# Mutating an antibody against translation initiation factor IF-1

The target is IF-1 from Actinomycetes, a small protein that helps bacterial ribosomes begin translation. The site is a patch of loops and strands, and the binder is an antibody Fv. All structures and binding effects here are computed rather than measured, and may be mistaken.

Target: MAKEGAIEVEGRIIEPLPNAMFRVELDNGHKVLAHISGKMRQHYIRILPEDRVVVELSPYDLTRGRIVYRYK

Starting antibody: VH: EVQLVQSGAEVKKPGESLNISCKASGYSSDDYLIAWVRQLPGKGLEWMGIIAPFLSITRYSPSFQGQVTISADKSISTAYLQWRSLKASDSAVYYCARIPAKLKEPILWGRGTLVTVSS VL: QSVLTQPPSVSGAPGQRVTISCAGSSSNIGALIYVYWYQQLPGTAPKLLIYGNNKRESGVPDRFSGSKSGTSASLAITGLQAEDEADYYCQSFETKKYLRLVFGTGTKVTVL

The predicted pose of the binder on its target:
Amino acid sequence: MAKEGAIEVEGRIIEPLPNAMFRVELDNGHKVLAHISGKMRQHYIRILPEDRVVVELSPYDLTRGRIVYRYK
Amino acid sequence: EVQLVQSGAEVKKPGESLNISCKASGYSSDDYLIAWVRQLPGKGLEWMGIIAPFLSITRYSPSFQGQVTISADKSISTAYLQWRSLKASDSAVYYCARIPAKLKEPILWGRGTLVTVSS
Amino acid sequence: QSVLTQPPSVSGAPGQRVTISCAGSSSNIGALIYVYWYQQLPGTAPKLLIYGNNKRESGVPDRFSGSKSGTSASLAITGLQAEDEADYYCQSFETKKYLRLVFGTGTKVTVL
């Protein structure tokens, strides 16, 4: 479930990282680190380079978040 | 040292346009936001809007939506607050505040820009 | 809620303790978002006192302390001094989809 108050941003997957983390590039070239959400992991959603995603940013660090949606 | 330098005081007439600026100097990171805050004479602090260039986000308080434009030029680390047509009720001090992306870290404030709009 | 509620004024004698409340909601202070406190002397910009709920900014005396519980926050000033007479504001963020700052209504501290 998405936590109340999160900021959501869109970007593209640059590369997978260890432990189901991903580097996500926003349209202006800035990068954030994101993990796949528990809900998406439970539904076996695979995230590949160049996928467009929605990242829910951490309320403590706006350069980190979790992937909550993948566009198709 | 890191500081926010705001443009100087302005004396304007109703109906004139205005663009005031907030430059972050001495800064080594792009991971910050700039908020604009109005303080009417004798009143409290009012959030007007915020820009996060590194997220491509600009957001306005409902009270200021359509009243002002907030923009930034990352190449010179400068944020702007703009009016198309000033009103006498816009006379206030306008502060910019720099908010780091790591939100448990300190917020830095500019010294303010006094805007006087007299008819 | 787009505003944090503070008492309009509090007062105390030199050396006493005063507390300023800051009442918010589940969508700001109650949503794991940080609280900040500012001191504003007349004619000057707000000065950061407390960030991250309870951390003092550099140069701020340890007689200033912040705390947060549930949907509310509090600033305490112990050993009240004449120079503490000022306006004080709390500030947080709304935690919805878009970043939004929320300021307190302000509290005037009077030193008797």

Numbering runs sequentially along each chain, following no antibody scheme. In the starting model, heavy CDR-H3 lies along target Y60 to L62, heavy CDR-H2 reaches target N28, H30, L57 and L62, and the light chain meets target Y60 and I7. This design is the first running best, and mutations carry forward only when a mutant improves on the running best.

## Heavy A to R at position 101

What does heavy A to R at position 101 do to predicted affinity? It lowers it sharply. The alanine makes a backbone-to-backbone hydrogen bond with target L62, while the mutant cannot be placed reliably. Backbones this close may leave little room for arginine.

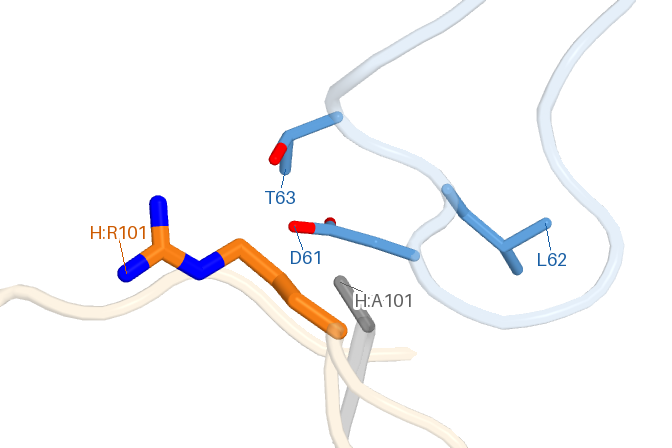
Heavy A to R at position 101, overlaid on the earlier pose, with the old side chain gray, the new orange, and target D61, L62 and T63 blue. In every panel, a dashed line is a polar contact in that particular model; the text goes by what most predictions agree on, which may be fewer bonds.

## Heavy P to S at position 53

In what direction, if any, would heavy P to S at position 53 move binding? In the prediction, it stays about level. Proline grazes target N28, whereas serine forms a backbone hydrogen bond with it, and light Y98 comes against target E4. Extra contacts need not make a better design.

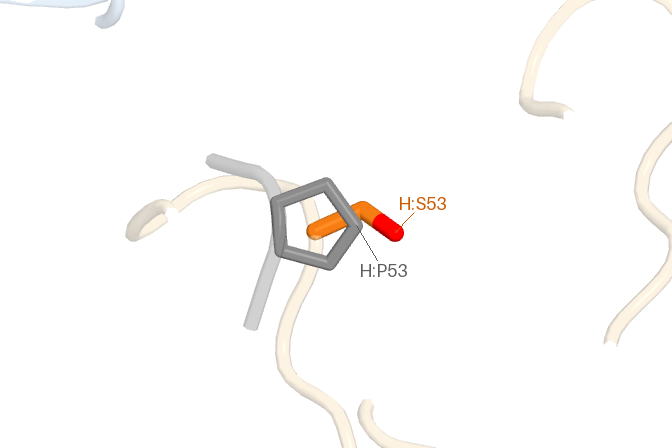
Heavy P to S at position 53, with no target residue near enough to draw.

## Heavy F to T at position 54 and A to I at position 101

How does a mutant with heavy F to T at position 54 and A to I at position 101 compare with the running best? Its predicted affinity falls far short. The phenylalanine rests on target H30 and L62, and the alanine bonds to the L62 backbone. With both replaced, no dependable pose emerges, and this mutant alone cannot apportion the blame.

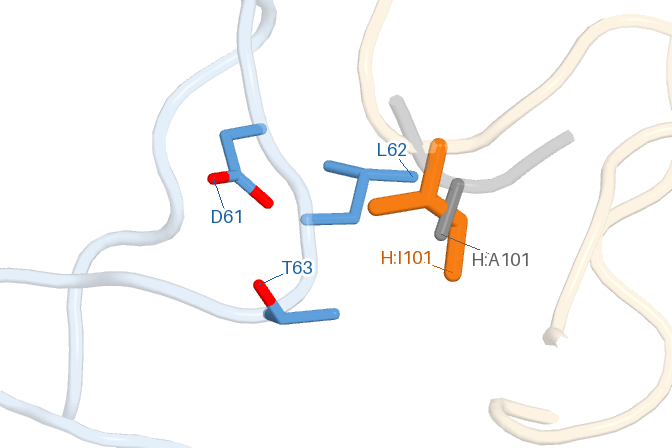
Heavy A to I at position 101, beside target D61, L62 and T63.

## Heavy F to T at position 54

Would heavy F to T at position 54 alone be expected to raise or lower binding? Lower it, most likely by a lot. The ring that covers target H30 and L62 is gone, and placement is again uncertain. A large loss therefore needs no change at heavy position 101.

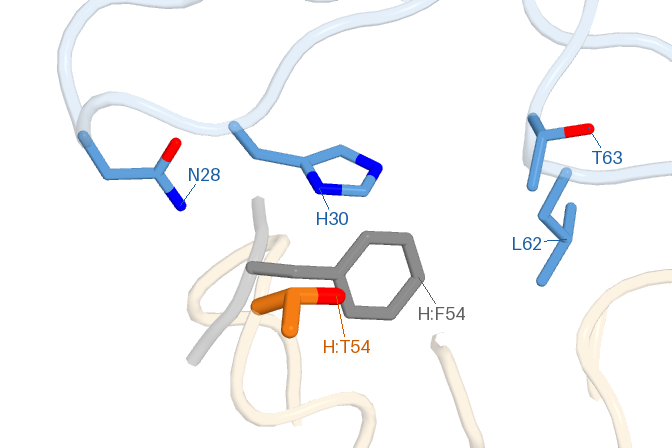
Heavy F to T at position 54, among target N28, H30, L62 and T63.

## Light K to M at position 97

Gain, loss or no change from light K to M at position 97? Essentially no change is predicted. This CDR-L3 lysine only brushes target A6 and I7. Methionine holds no lasting contact, while light I33 settles against target Y60.

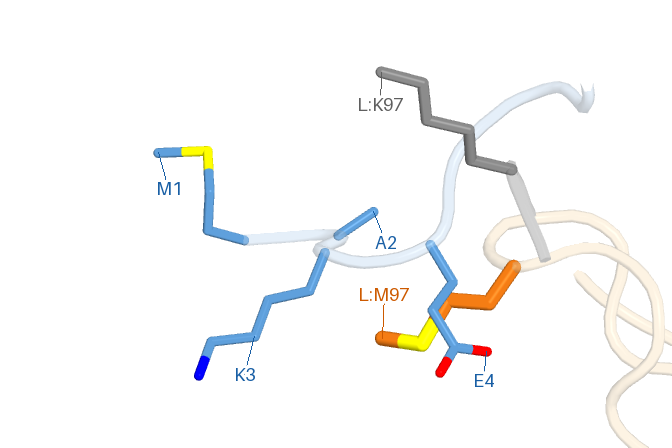
Light K to M at position 97, near target M1 to E4, with the old binder overlaid on the new pose.

## Heavy L to Q at position 33

What does heavy L to Q at position 33 do to modelled affinity? It lowers it. Both side chains touch target L62 from CDR-H1, but the pose shifts. Heavy S56 loses its hydrogen bond to target N28, and light I33 replaces light Y34 against target Y60. A polar amide is plausibly a poorer partner for the target's leucine.

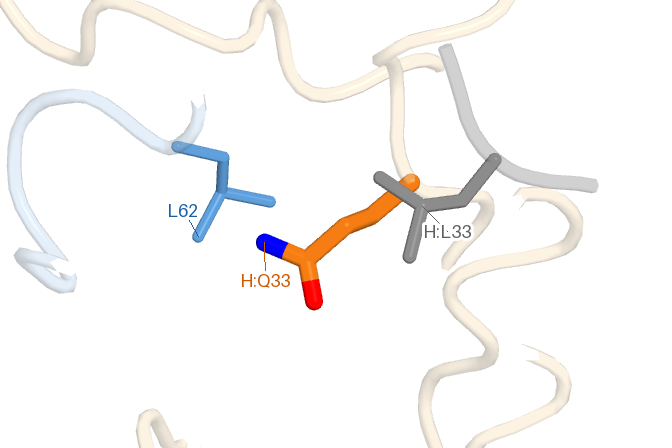
Heavy L to Q at position 33, beside target L62.

## Heavy F to A at position 54

Which way, if any, would heavy F to A at position 54 move binding? Downward, in the prediction. Alanine keeps the contact with target H30, loses L62 and gains a backbone hydrogen bond to N28, while light K97 forms a salt bridge with target E4. These additions apparently cannot replace the broad aromatic surface. Size is not the whole story, since the larger threonine fares worse still.

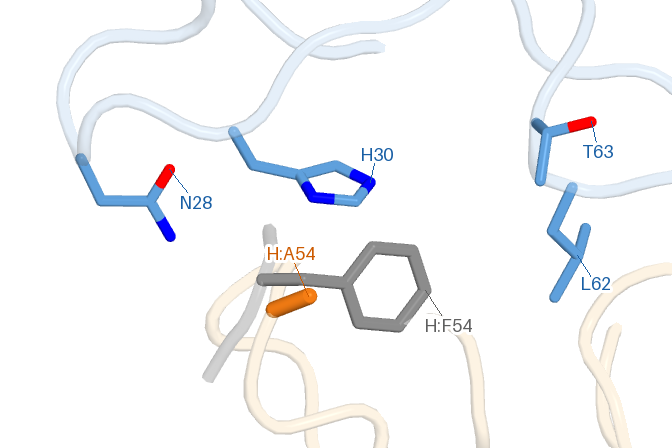
Heavy F to A at position 54, among target N28, H30, L62 and T63.

## Light S to Q at position 26 and L to F at position 32

How does light S to Q at position 26, with L to F at position 32, compare with the running best? It matches it closely in predicted affinity. Neither residue at light position 26 engages the target steadily. At light position 32, a backbone hydrogen bond to target Y60 gives way to packing against it, seemingly an even trade.

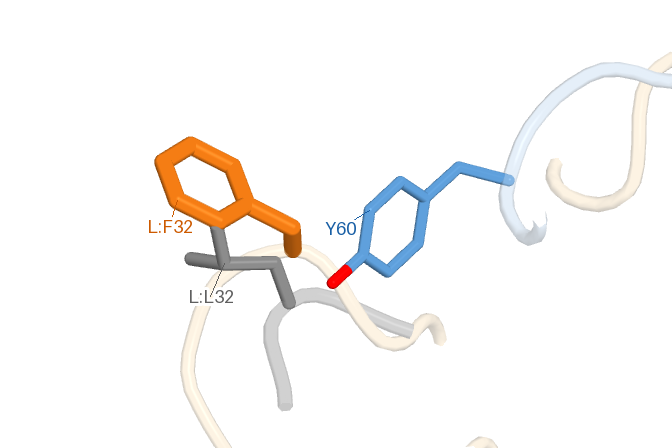
Light L to F at position 32, beside target Y60, with the old binder overlaid on the new pose.

## Heavy I to A at position 57

Would heavy I to A at position 57 be expected to raise or lower binding? Most likely lower it. Isoleucine just reaches target I7 and V9, and alanine keeps no stable contact. Even glancing cover of these hydrophobic residues may be useful.

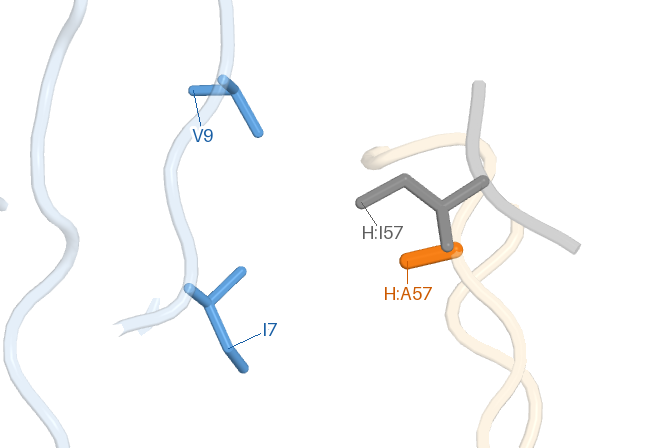
Heavy I to A at position 57, near target I7 and V9.

## Heavy A to N at position 101 and L to K at position 103

Gain, loss or no change from heavy A to N at position 101 with L to K at position 103? A predicted loss. Asparagine still bonds to the target L62 backbone, adds a hydrogen bond to D61 and lies against both. Lysine, however, gives up leucine's backbone bond and packing with target Y60.

Light I33 also replaces light Y34 on target Y60, and heavy S56 lets go of target N28. The disturbance around Y60 is a plausible cause, but neither mutation is tested alone.

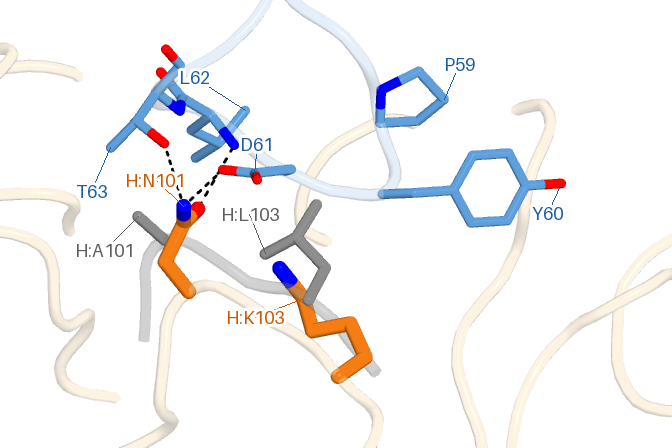
Heavy A to N at position 101 and L to K at position 103, along target P59 to T63.

## Heavy S to T at position 56 and light T to S at position 95

What do heavy S to T at position 56 and light T to S at position 95 do to predicted affinity? They leave it about the same. Both swaps preserve a hydroxyl. Heavy T56 retains the hydrogen bond to target N28, and light S95 picks up a faint contact with target E4.

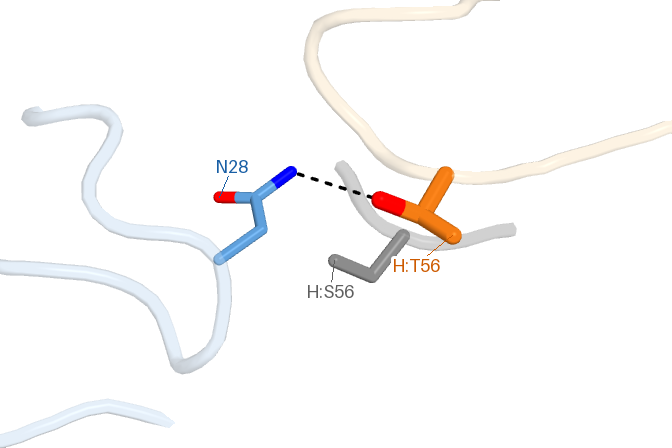
Heavy S to T at position 56, beside target N28.

## Heavy S to G at position 56

In what direction, if any, would heavy S to G at position 56 move binding? It is predicted to stay put. The hydrogen bond to target N28 dwindles to a passing touch, suggesting that this bond contributes little.

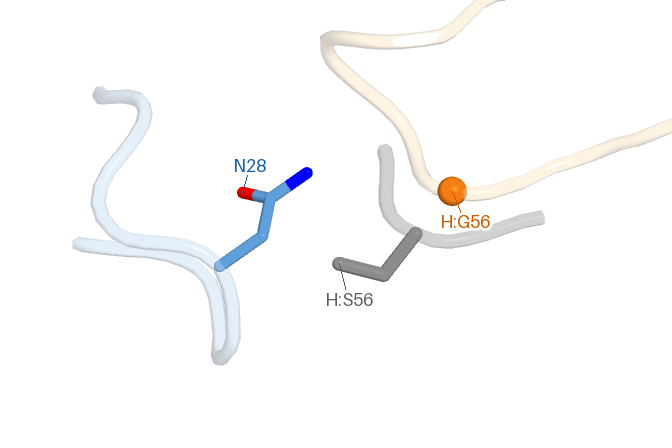
Heavy S to G at position 56, beside target N28.

## Heavy L to A at position 103 and light L to S at position 32

How does heavy L to A at position 103, with light L to S at position 32, compare with the running best? Their computed affinities are similar. Alanine preserves both the backbone bond and the packing with target Y60, so leucine's bulk seems dispensable. Light position 32 loses its bond and only skims Y60, while light Y98 meets target L62.

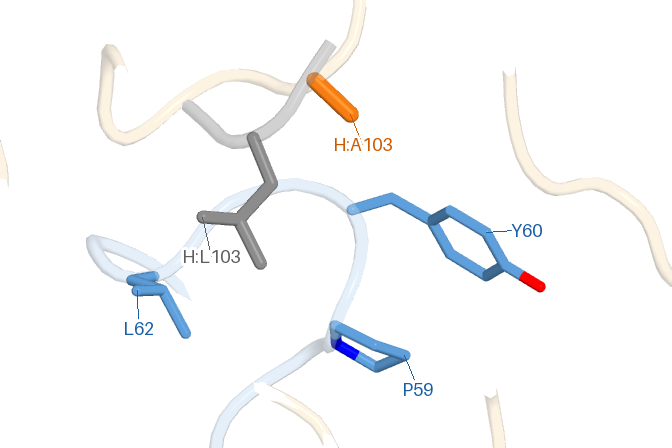
Heavy L to A at position 103, near target P59, Y60 and L62.

## Heavy D to E at position 31

Would heavy D to E at position 31 be expected to raise or lower binding? Raise it, most likely, and this mutant becomes the running best. The CDR-H1 aspartate leans on target T63. Glutamate keeps that contact and also rests against target H30, forming a hydrogen bond with it. The charge is unchanged, so the gain probably comes from the reach of one more methylene.

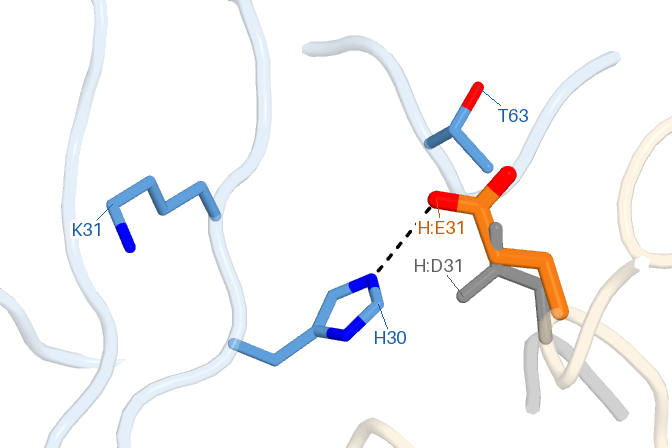
Heavy D to E at position 31, near target H30, K31 and T63.

## Light K to R at position 97 and Y to G at position 98

Gain, loss or no change from light K to R at position 97 with Y to G at position 98? A predicted gain, so both join heavy E31 in the running best. Lysine brushes target G5 here, and arginine brushes E4 as well. Tyrosine has no settled contact, whereas glycine lightly touches target G5 and I7.

Elsewhere, light I33 comes against target P59 and Y60, and light L32 loses its backbone bond to Y60. Glycine may let the light loops settle differently, but neither mutation can take the credit alone.

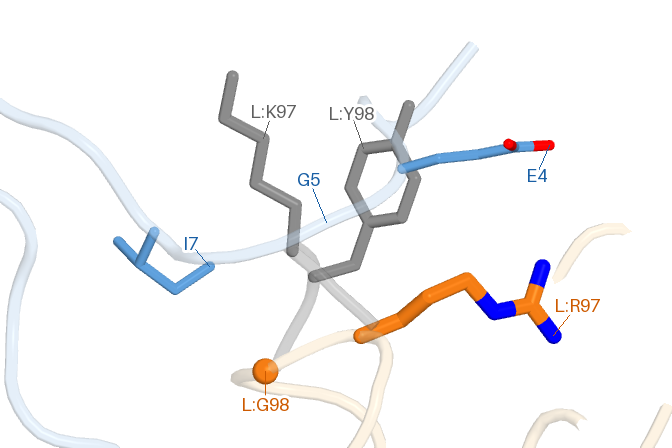
Light K to R at position 97 and Y to G at position 98, near target E4, G5 and I7, with the old binder overlaid on the new pose.

## Heavy L to I at position 33

What does heavy L to I at position 33 do to predicted affinity? It lowers it. Both isomers sit against target L62, so the contacts do not explain the loss. Since glutamine also falls short, leucine's shape may matter along with its hydrophobicity.

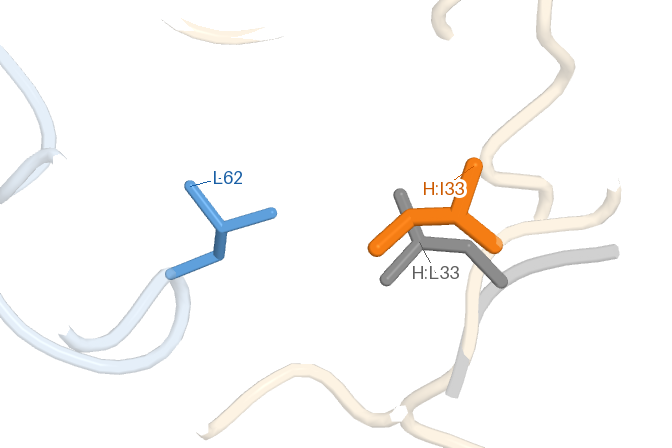
Heavy L to I at position 33, beside target L62.

## What the target wants

The overall best carries heavy D to E at position 31, light K to R at position 97 and light Y to G at position 98. It is predicted to bind far better than the start, with moderate confidence in the modelled interface.

Final antibody: VH: EVQLVQSGAEVKKPGESLNISCKASGYSSDEYLIAWVRQLPGKGLEWMGIIAPFLSITRYSPSFQGQVTISADKSISTAYLQWRSLKASDSAVYYCARIPAKLKEPILWGRGTLVTVSS VL: QSVLTQPPSVSGAPGQRVTISCAGSSSNIGALIYVYWYQQLPGTAPKLLIYGNNKRESGVPDRFSGSKSGTSASLAITGLQAEDEADYYCQSFETKRGLRLVFGTGTKVTVL

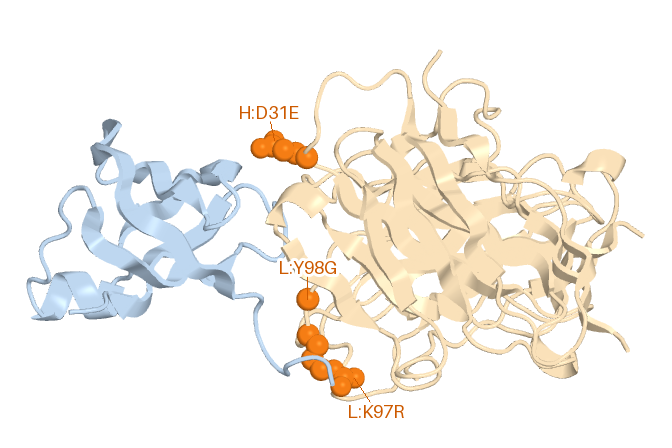
The final complex, with the target pale blue, the antibody pale orange and the mutated side chains as orange spheres.

The predictions favor backbone pairing with the target loop from Y60 to L62, through a small alanine at heavy position 101 and leucine or alanine at heavy position 103. Around it, they favor heavy L33 against target L62, aromatic heavy F54 and long, acidic heavy E31 at target H30, and hydrophobic heavy I57 near target I7 and V9. Light R97 and G98 are favored as a pair, with light I33 and Y34 against target Y60.

Heavy positions 53 and 56 and light position 32 tolerate the changes tried. On the heavy chain, the predictions argue against arginine at 101, N101 combined with K103, glutamine or isoleucine at 33, and smaller side chains at 54 or 57.